# Editing a nanobody against the curli assembly protein CsgC

A glutamate, the only acidic residue at the site, sat beside a tryptophan on a strand of the target, the curli assembly protein CsgC from Burkholderiales. The binder was a nanobody, with three variable loops called CDR1, CDR2 and CDR3. All structures and outcomes here came from a structural model, so they are plausible predictions that no experiment has checked.

Target sequence: MVADVPLQVWLETNANAHPSIVVPYVQSTEEKQIHYELRATNKGHAGTSEVSQSGTISIPAKTPTALSKMSLSTTQDSRCQIDLTLTESGMPANTYHFDCPR

Starting nanobody: QVQLVESGGGMVQPGGSLRLSCAASGFTFNPLALSWVRRAPGKGPEWVSYIFIFSGRTIYADSVKGRFTISRDNAKNTLYLQMNSLKPEDTALYYCAREDYVDGKVIFYWGQGTQVTVSS

The predicted pose of the binder on its target:
Amino acid sequence: MVADVPLQVWLETNANAHPSIVVPYVQSTEEKQIHYELRATNKGHAGTSEVSQSGTISIPAKTPTALSKMSLSTTQDSRCQIDLTLTESGMPANTYHFDCPR
Amino acid sequence: QVQLVESGGGMVQPGGSLRLSCAASGFTFNPLALSWVRRAPGKGPEWVSYIFIFSGRTIYADSVKGRFTISRDNAKNTLYLQMNSLKPEDTALYYCAREDYVDGKVIFYWGQGTQVTVSS
């Protein structure tokens, strides 16, 4: 069914924080309740680390809404990836991929 | 203490332009975003535009896309809203708002507002 408008999803960061802070945002034309899973993977020469968070949040219609906050420790020589999975009741999950901010 | 002071409102004819300003002071936290919100007579608040502080990303309500432009001047700690091609339905009290992330919560601060009236 194509009745619904897709979610807009992006990351904002607080560059003045130590460690770095990332805040995923969503925006929908309609009020929705979503389940999110935010996962950050950092691959460096010393190995791989992973942090995850999840929760359920109500998104007001048409309003940019912060989902959560995640702290990241990265180095210049590491590869950091963020995966955000969003699930609405009765709908397939959508996964969004981001590079971590530098 | 965060303080937000709006100015630049007034009366204009349809099709006219105005530029709103918001002077911001009292920063004790790292803000996430600044925004403009308006309240038309007899209606609840409606967000108009956001600018995200570190990315510079801007977003707009559909009703103002292509007509309004949000911007800021970091040196002056000032947020702007350039409003072009104004319509009677843009008549409202316009507020400057600041979004902070404090203690695991998103917190909003609001100014006192500046009136915009669009009529013949």

Residues are numbered sequentially along each chain, without an antibody numbering scheme. The glutamate, target E12, began with a hydrogen bond to binder S55 and a salt bridge to binder R57, both in CDR2. In the same loop, F52 lay against target W10, E12, Y25 and P64, and F54 against target T13 and N14. Binder W47, Y50 and I59 also gathered around target P64. From CDR3, E99 hydrogen-bonded to target Y25, and Y101 rested on target K69.

Each mutant was made from the parent sequence, meaning the best design up to that point. Edits always refer to binder residues.

1. Y50P, in CDR2, was favored by the calculation. The tyrosine had rested on target P64, which the proline only grazed, and binder W47 lost its hydrogen bond to the backbone of target K62. These losses do not explain the gain. Y50P was carried into the parent sequence.

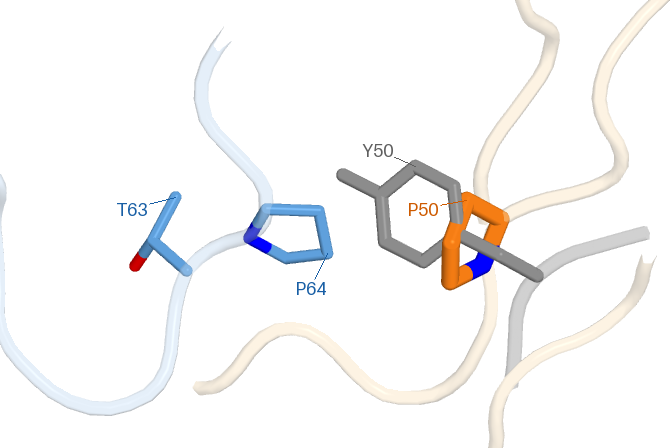
Y50P is shown near target T63 and P64, with the old side chain in gray, the new one in orange and target residues in blue. Here and below, any dashes link polar atoms that lie close in one sampled model; some don't hold up in repeat predictions, and the text doesn't count them.

2. F52N/S55Y/R57M made predicted binding far weaker, and the model could no longer place the nanobody reliably. The edits removed the ring lying against target W10, E12 and Y25, along with the polar partners of E12. Any of these losses could have mattered, and the parent sequence was kept.

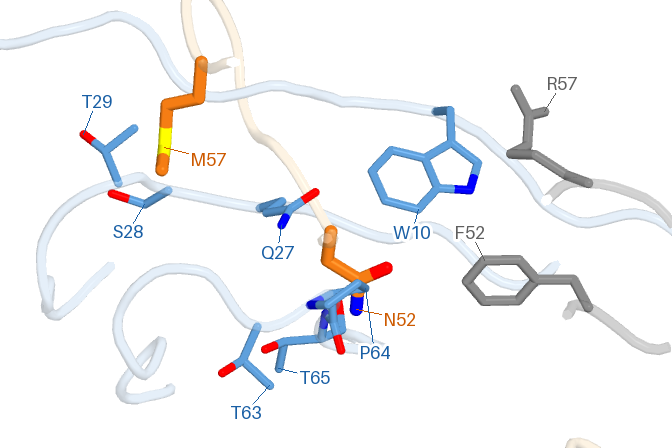
F52N and R57M are overlaid on the parent's pose, near target W10, Q27, T63 and P64.

3. Y101D, in CDR3, was strongly disfavored and was dropped. The tyrosine had lain against target K69, whereas the aspartate mutant had no dependable binding position. An acid might seem a natural partner for lysine, but much of a lysine side chain is hydrocarbon, and a broad ring probably suited that surface better.

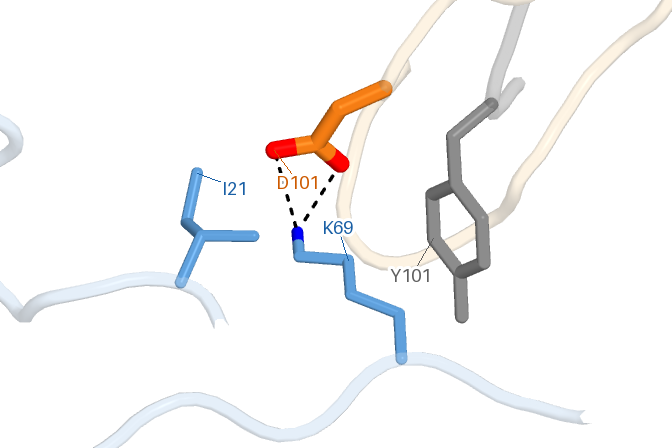
Y101D is shown with target I21 and K69.

4. With S55D, the modelled interface deteriorated. The serine's hydrogen bond to target E12 gave way to a negative charge close to that glutamate, so repulsion was a likely cause. New contacts from binder F54 to target V23 and from binder V106 to target A66 did not compensate, and serine stayed.

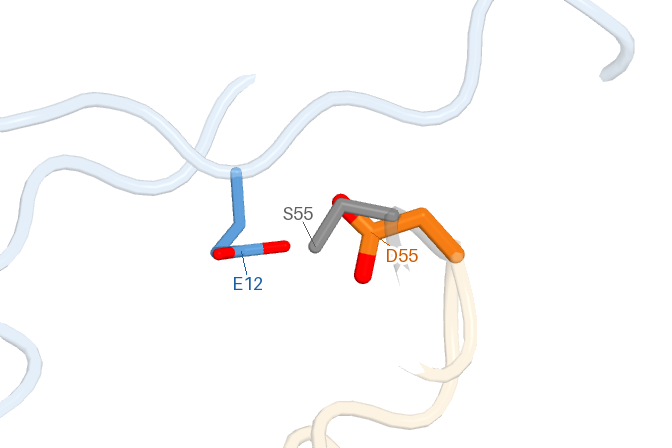
S55D is shown beside target E12.

5. F54Y made predicted binding much stronger. The phenylalanine had sat on target T13 and N14, while the tyrosine lay against target I21 and K69 and hydrogen-bonded to the lysine. The added hydroxyl plausibly anchored the ring there. Binder E99 and V106 also gained contact with target A66, including a hydrogen bond from E99 to its backbone, while binder R57 and I59 lost contact with target W10. F54Y joined Y50P in the parent sequence.

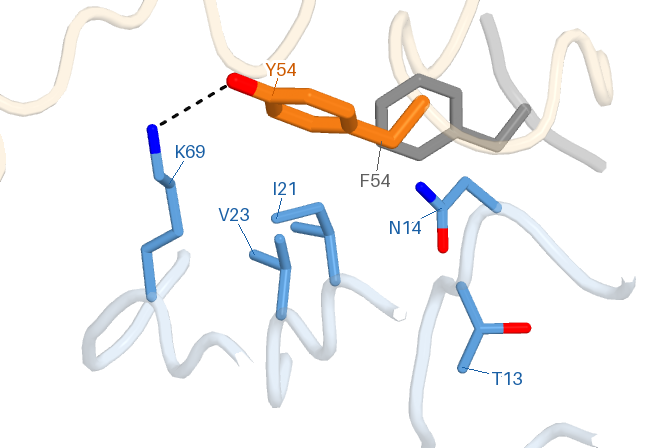
F54Y is shown among target T13, N14, I21, V23 and K69.

6. The calculation heavily disfavored F52K/S55E/V106L and found no convincing arrangement of the complex. In the parent sequence, F52 had covered target W10, E12 and Y25, S55 had bonded to E12, and V106 had touched target A66 and L67. Losing the ring or bringing an acid toward E12 may have been responsible, but the effects could not be separated. None of the edits was kept.

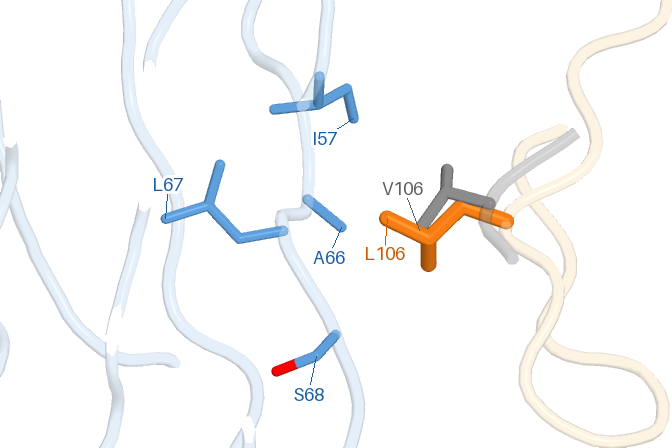
V106L is overlaid on the parent's pose, near target I57, A66, L67 and S68.

7. Y54G/R57L/Y101A left predicted binding far weaker, with no trustworthy placement on the target. The mutant gave up the rings flanking target K69 and the salt bridge to target E12. Glycine and alanine offer little surface, and leucine cannot pair with a charge, so several anchors were probably lost together. The parent sequence stood.

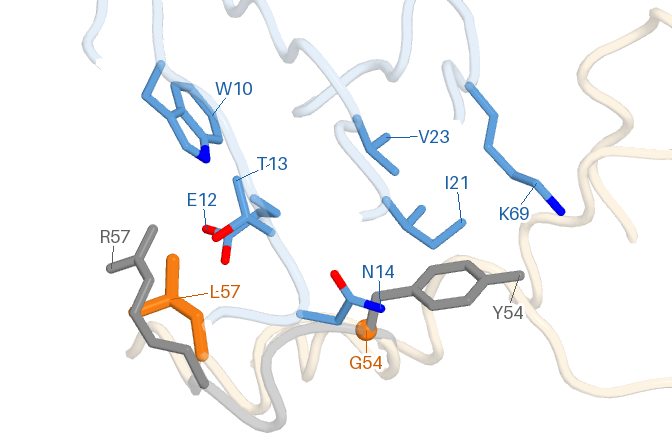
Y54G and R57L are overlaid on the parent's pose, with target residues including W10, E12, I21 and K69.

8. R57K caused the modelled interface to deteriorate sharply, and arginine was retained. Lysine kept the positive charge, yet it scarcely reached target E12 and the salt bridge disappeared. Arginine is longer and ends in a flat group of hydrogen-bond donors, so geometry seemed to matter more than charge alone.

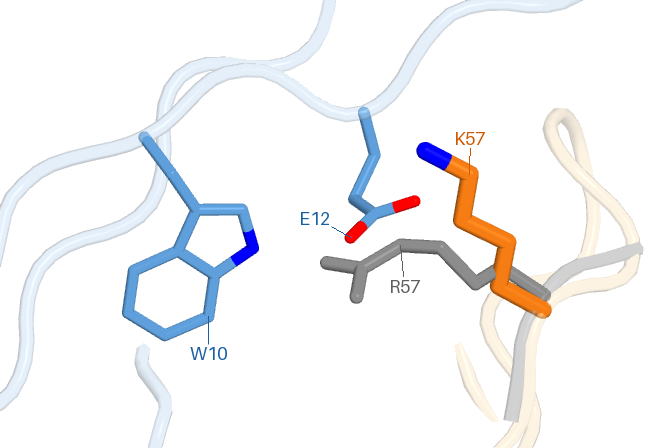
R57K is shown with target W10 and E12.

9. With P50Y/E99Q/D103N, the modelled interface improved. Proline had made no lasting contact, whereas the restored Y50 lay on target P64 and hydrogen-bonded to its backbone. Binder Q99 gave up the glutamate's contacts with target Y25 and bonded to the backbone of target P64 as well as A66. An amide can donate hydrogen bonds as well as accept them, which may suit this exposed backbone. Position 103 had no stable target contact before or after.

Elsewhere, the backbone of binder L32 bonded to target Y25, binder F108 met target P60 and T65, and binder W47 left target T63. No single edit could be credited. All three were carried forward, making the parent sequence F54Y/E99Q/D103N relative to the start.

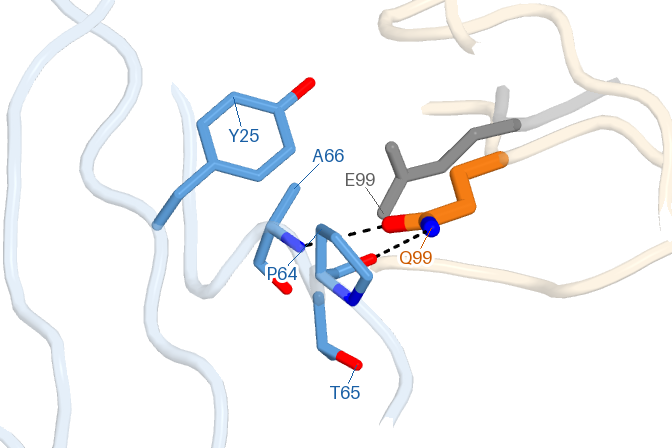
E99Q is shown with target Y25, P64, T65 and A66.

10. Y50H was disfavored and was not adopted. Histidine still touched target P64 but lacked the hydrogen bond to its backbone, despite gains elsewhere such as a bond from binder Y101 to target Q53. Tyrosine's longer reach probably helped in this parent sequence, although the earlier result with proline suggests that its value depended on the surrounding residues.

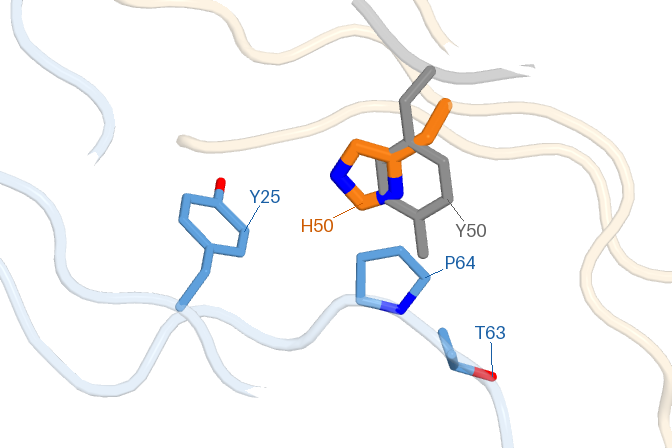
Y50H is shown near target Y25, T63 and P64.

11. Predicted binding was much weaker with S55R. Although opposite in charge to target E12, the arginine settled against target T13, and the serine's hydrogen bond to E12 was lost. So was the bond from the backbone of binder L32 to target Y25. Together with S55D, this suggested a position suited to a small, neutral hydrogen-bond donor. Serine remained.

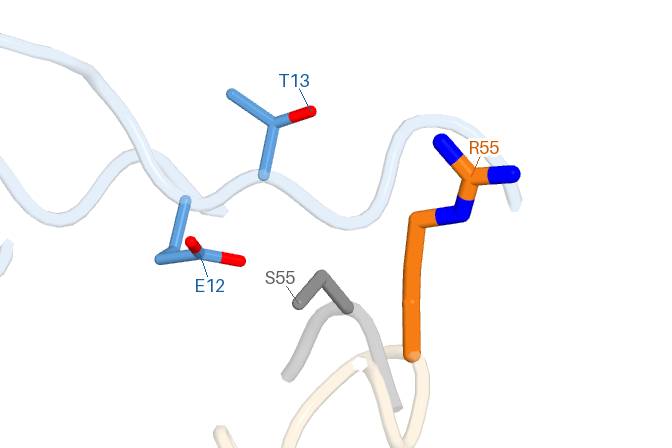
S55R is shown with target E12 and T13.

12. A33Y/Y50F/F52V was strongly disfavored and was discarded. In CDR1, Y33 kept the alanine's contact with target Y25 and reached target P64, bonding to its backbone, while F50 lost that same bond for want of a hydroxyl. V52 touched target E12 but no longer W10 or Y25, and binder Q99 also lost its bond to P64. Uncovering the target's aromatic residues may have been costly, though the mutant did not isolate that effect.

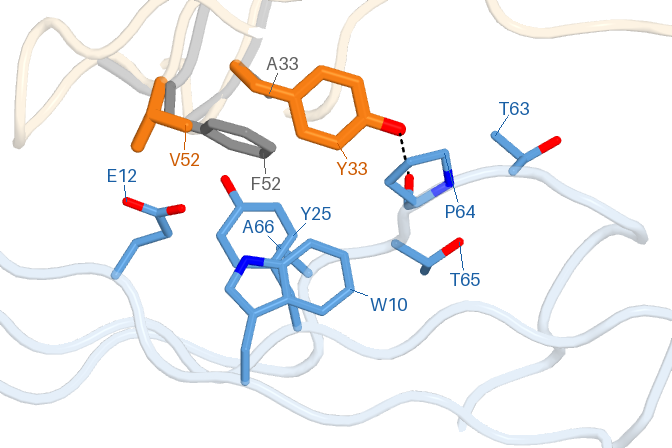
A33Y and F52V are shown with target residues including W10, E12, Y25 and P64.

13. The modelled interface deteriorated with I53E/Q99E/F108H. Position 53 made no sustained target contact in either form. Binder E99 returned to target Y25 at the expense of the glutamine's bonds to the backbone of target P64 and A66, and H108 let go of target P60 and T65. A looser hold on this loop was one possible cause, but binder F52 also lost contact with target W10. The parent sequence was unchanged.

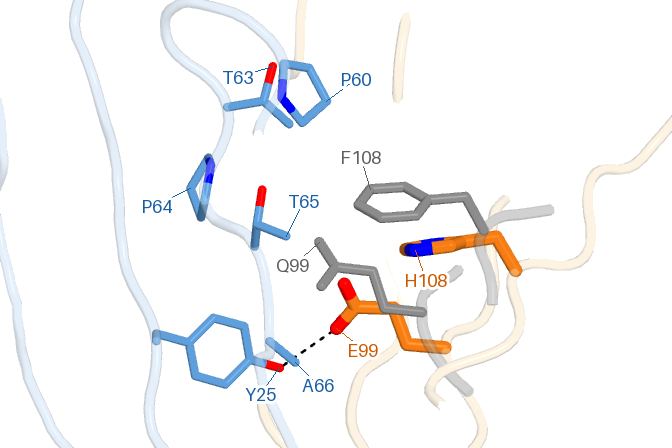
Q99E and F108H are shown with target Y25, P60, T63, P64, T65 and A66.

14. R57H left predicted binding about the same, so arginine stayed. Histidine replaced the salt bridge to target E12 with a hydrogen bond, and binder Y101 gained a bond to target Q53. Histidine is usually neutral, so the contrast with R57K suggested that a well-placed polar contact with E12 counted for more than a positive charge.

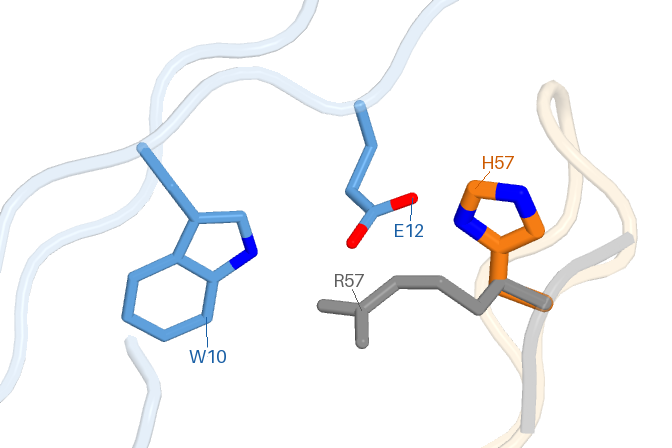
R57H is shown beside target W10 and E12.

15. The calculation was essentially indifferent to Y54T, and tyrosine was kept. Threonine lost contact with target K69 but nestled among target T13, N14, I21 and V23, bonding to N14 through its own backbone. The bond to K69 therefore appeared replaceable. Tyrosine and threonine each combined close packing with a hydrogen bond, which the original phenylalanine had not done.

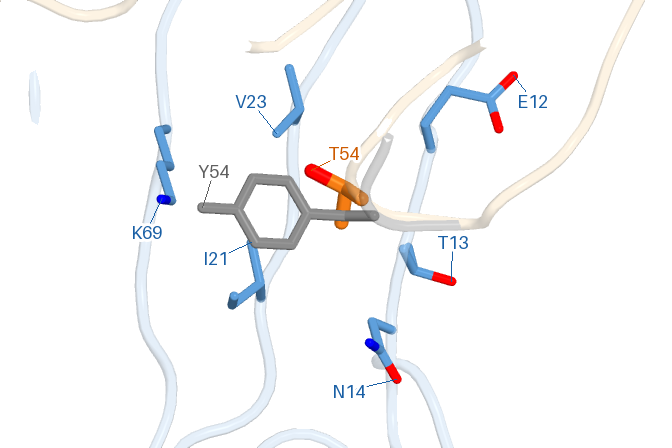
Y54T is shown among target E12, T13, N14, I21, V23 and K69.

16. Y54F/S55E/F108H weakened predicted binding greatly and was set aside. Binder F54 shifted from target K69 toward N14 and V23, E55 left target E12 for T13, and H108 only brushed target T65. The backbone of binder L32 also lost its bond to target Y25. Earlier single edits cast suspicion on both phenylalanine at 54 and an acid at 55, but their shares here were unknown.

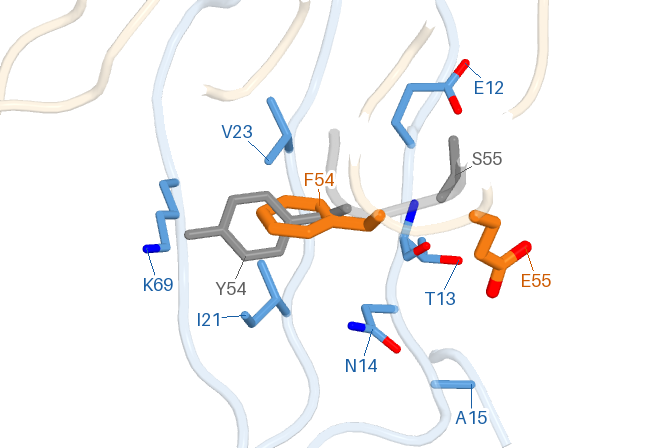
Y54F and S55E are shown with target residues including E12, T13, N14, I21 and K69.

17. With Y101W, the modelled interface held roughly level, and the edit was not carried forward. Tryptophan lay against target S68 and K69 just as tyrosine had. Set beside Y101D, this supported the idea that the position needed a broad aromatic face, with the hydroxyl being optional.

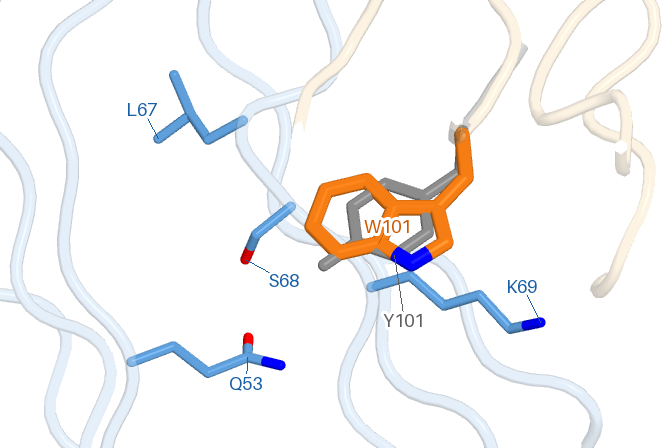
Y101W is shown with target Q53, L67, S68 and K69.

18. P31Y/S55E/F108H was disfavored by a wide margin, leaving the parent sequence in place. Neither residue at 31 engaged the target consistently. Binder E55 traded target E12 for a bond to the backbone of target A15, and H108 kept only a faint contact with target T65. Binder L32 also lost its hold on target Y25 and K69, as did binder F52 on target W10. The result fitted the other replacements of S55, without singling out that edit.

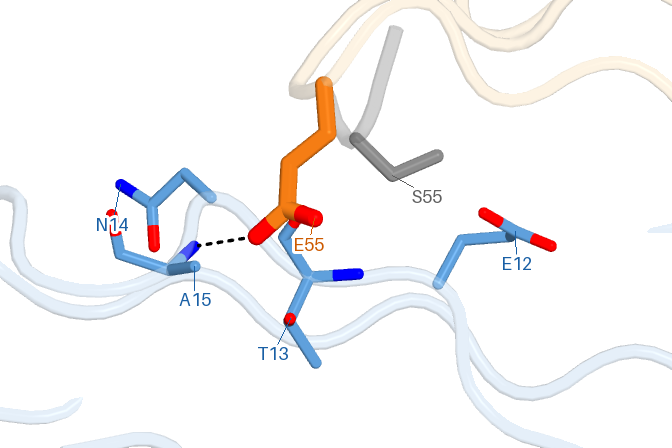
S55E is shown with target E12, T13, N14 and A15.

19. N30V, in CDR1, made no appreciable difference to predicted binding and was not retained. Asparagine had only skimmed target K69, and valine made no regular target contact, although binder Y101 gained a bond to target Q53. The position probably lay too near the edge of the interface to matter much.

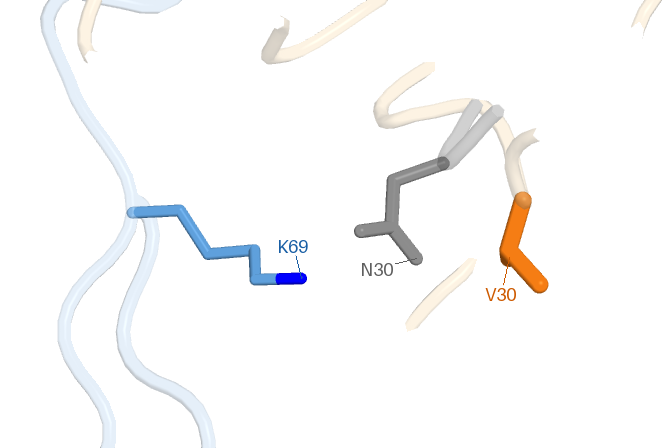
N30V is shown with target K69.

The best design overall was mutant 9, which carried F54Y/E99Q/D103N and had much stronger predicted binding than the starting nanobody. Its interface was modelled with confidence.

Final sequence: QVQLVESGGGMVQPGGSLRLSCAASGFTFNPLALSWVRRAPGKGPEWVSYIFIYSGRTIYADSVKGRFTISRDNAKNTLYLQMNSLKPEDTALYYCARQDYVNGKVIFYWGQGTQVTVSS

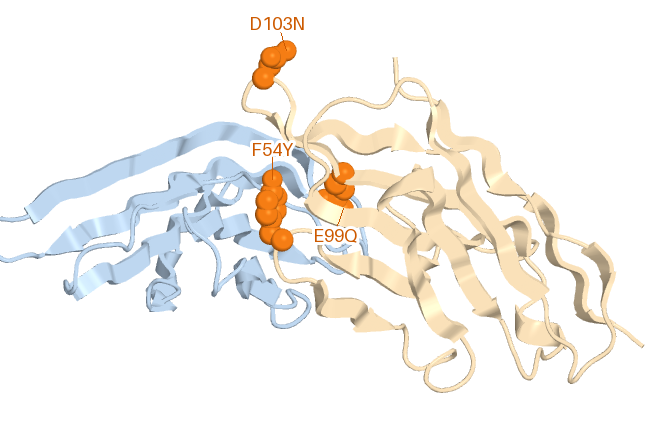
The whole final complex is shown with the target in pale blue, the binder in pale orange and the side chains that differ from the start as orange spheres.

On the target's strands, the predictions favored a binder that met E12 with well-placed hydrogen-bond donors: a small, neutral serine at 55, and arginine or histidine at 57. Beside them, binder F52 covered target W10 and Y25. Every mutant lacking that ring was strongly disfavored, although it was never replaced alone. Near target I21 and K69, the calculation preferred tyrosine or threonine at 54, and tyrosine or tryptophan at 101.

Along the target loop from P60 to L67, the favored design bonded to the backbone through binder Y50 and Q99 and added nonpolar contact through binder W47, V106 and F108. The support for Q99 and F108 came only from combined edits. Binder L32 and A33 held target Y25, while binder positions 30, 31, 53 and 103 contributed little direct contact.

The predictions argued against a charged residue of either sign at 55, lysine at 57, aspartate at 101, phenylalanine at 54 and histidine at 50. Adding a charge opposite to a nearby target residue was not enough. The calculation tended to favor side chains with the shape and reach to fit against their partners or hydrogen-bond to them.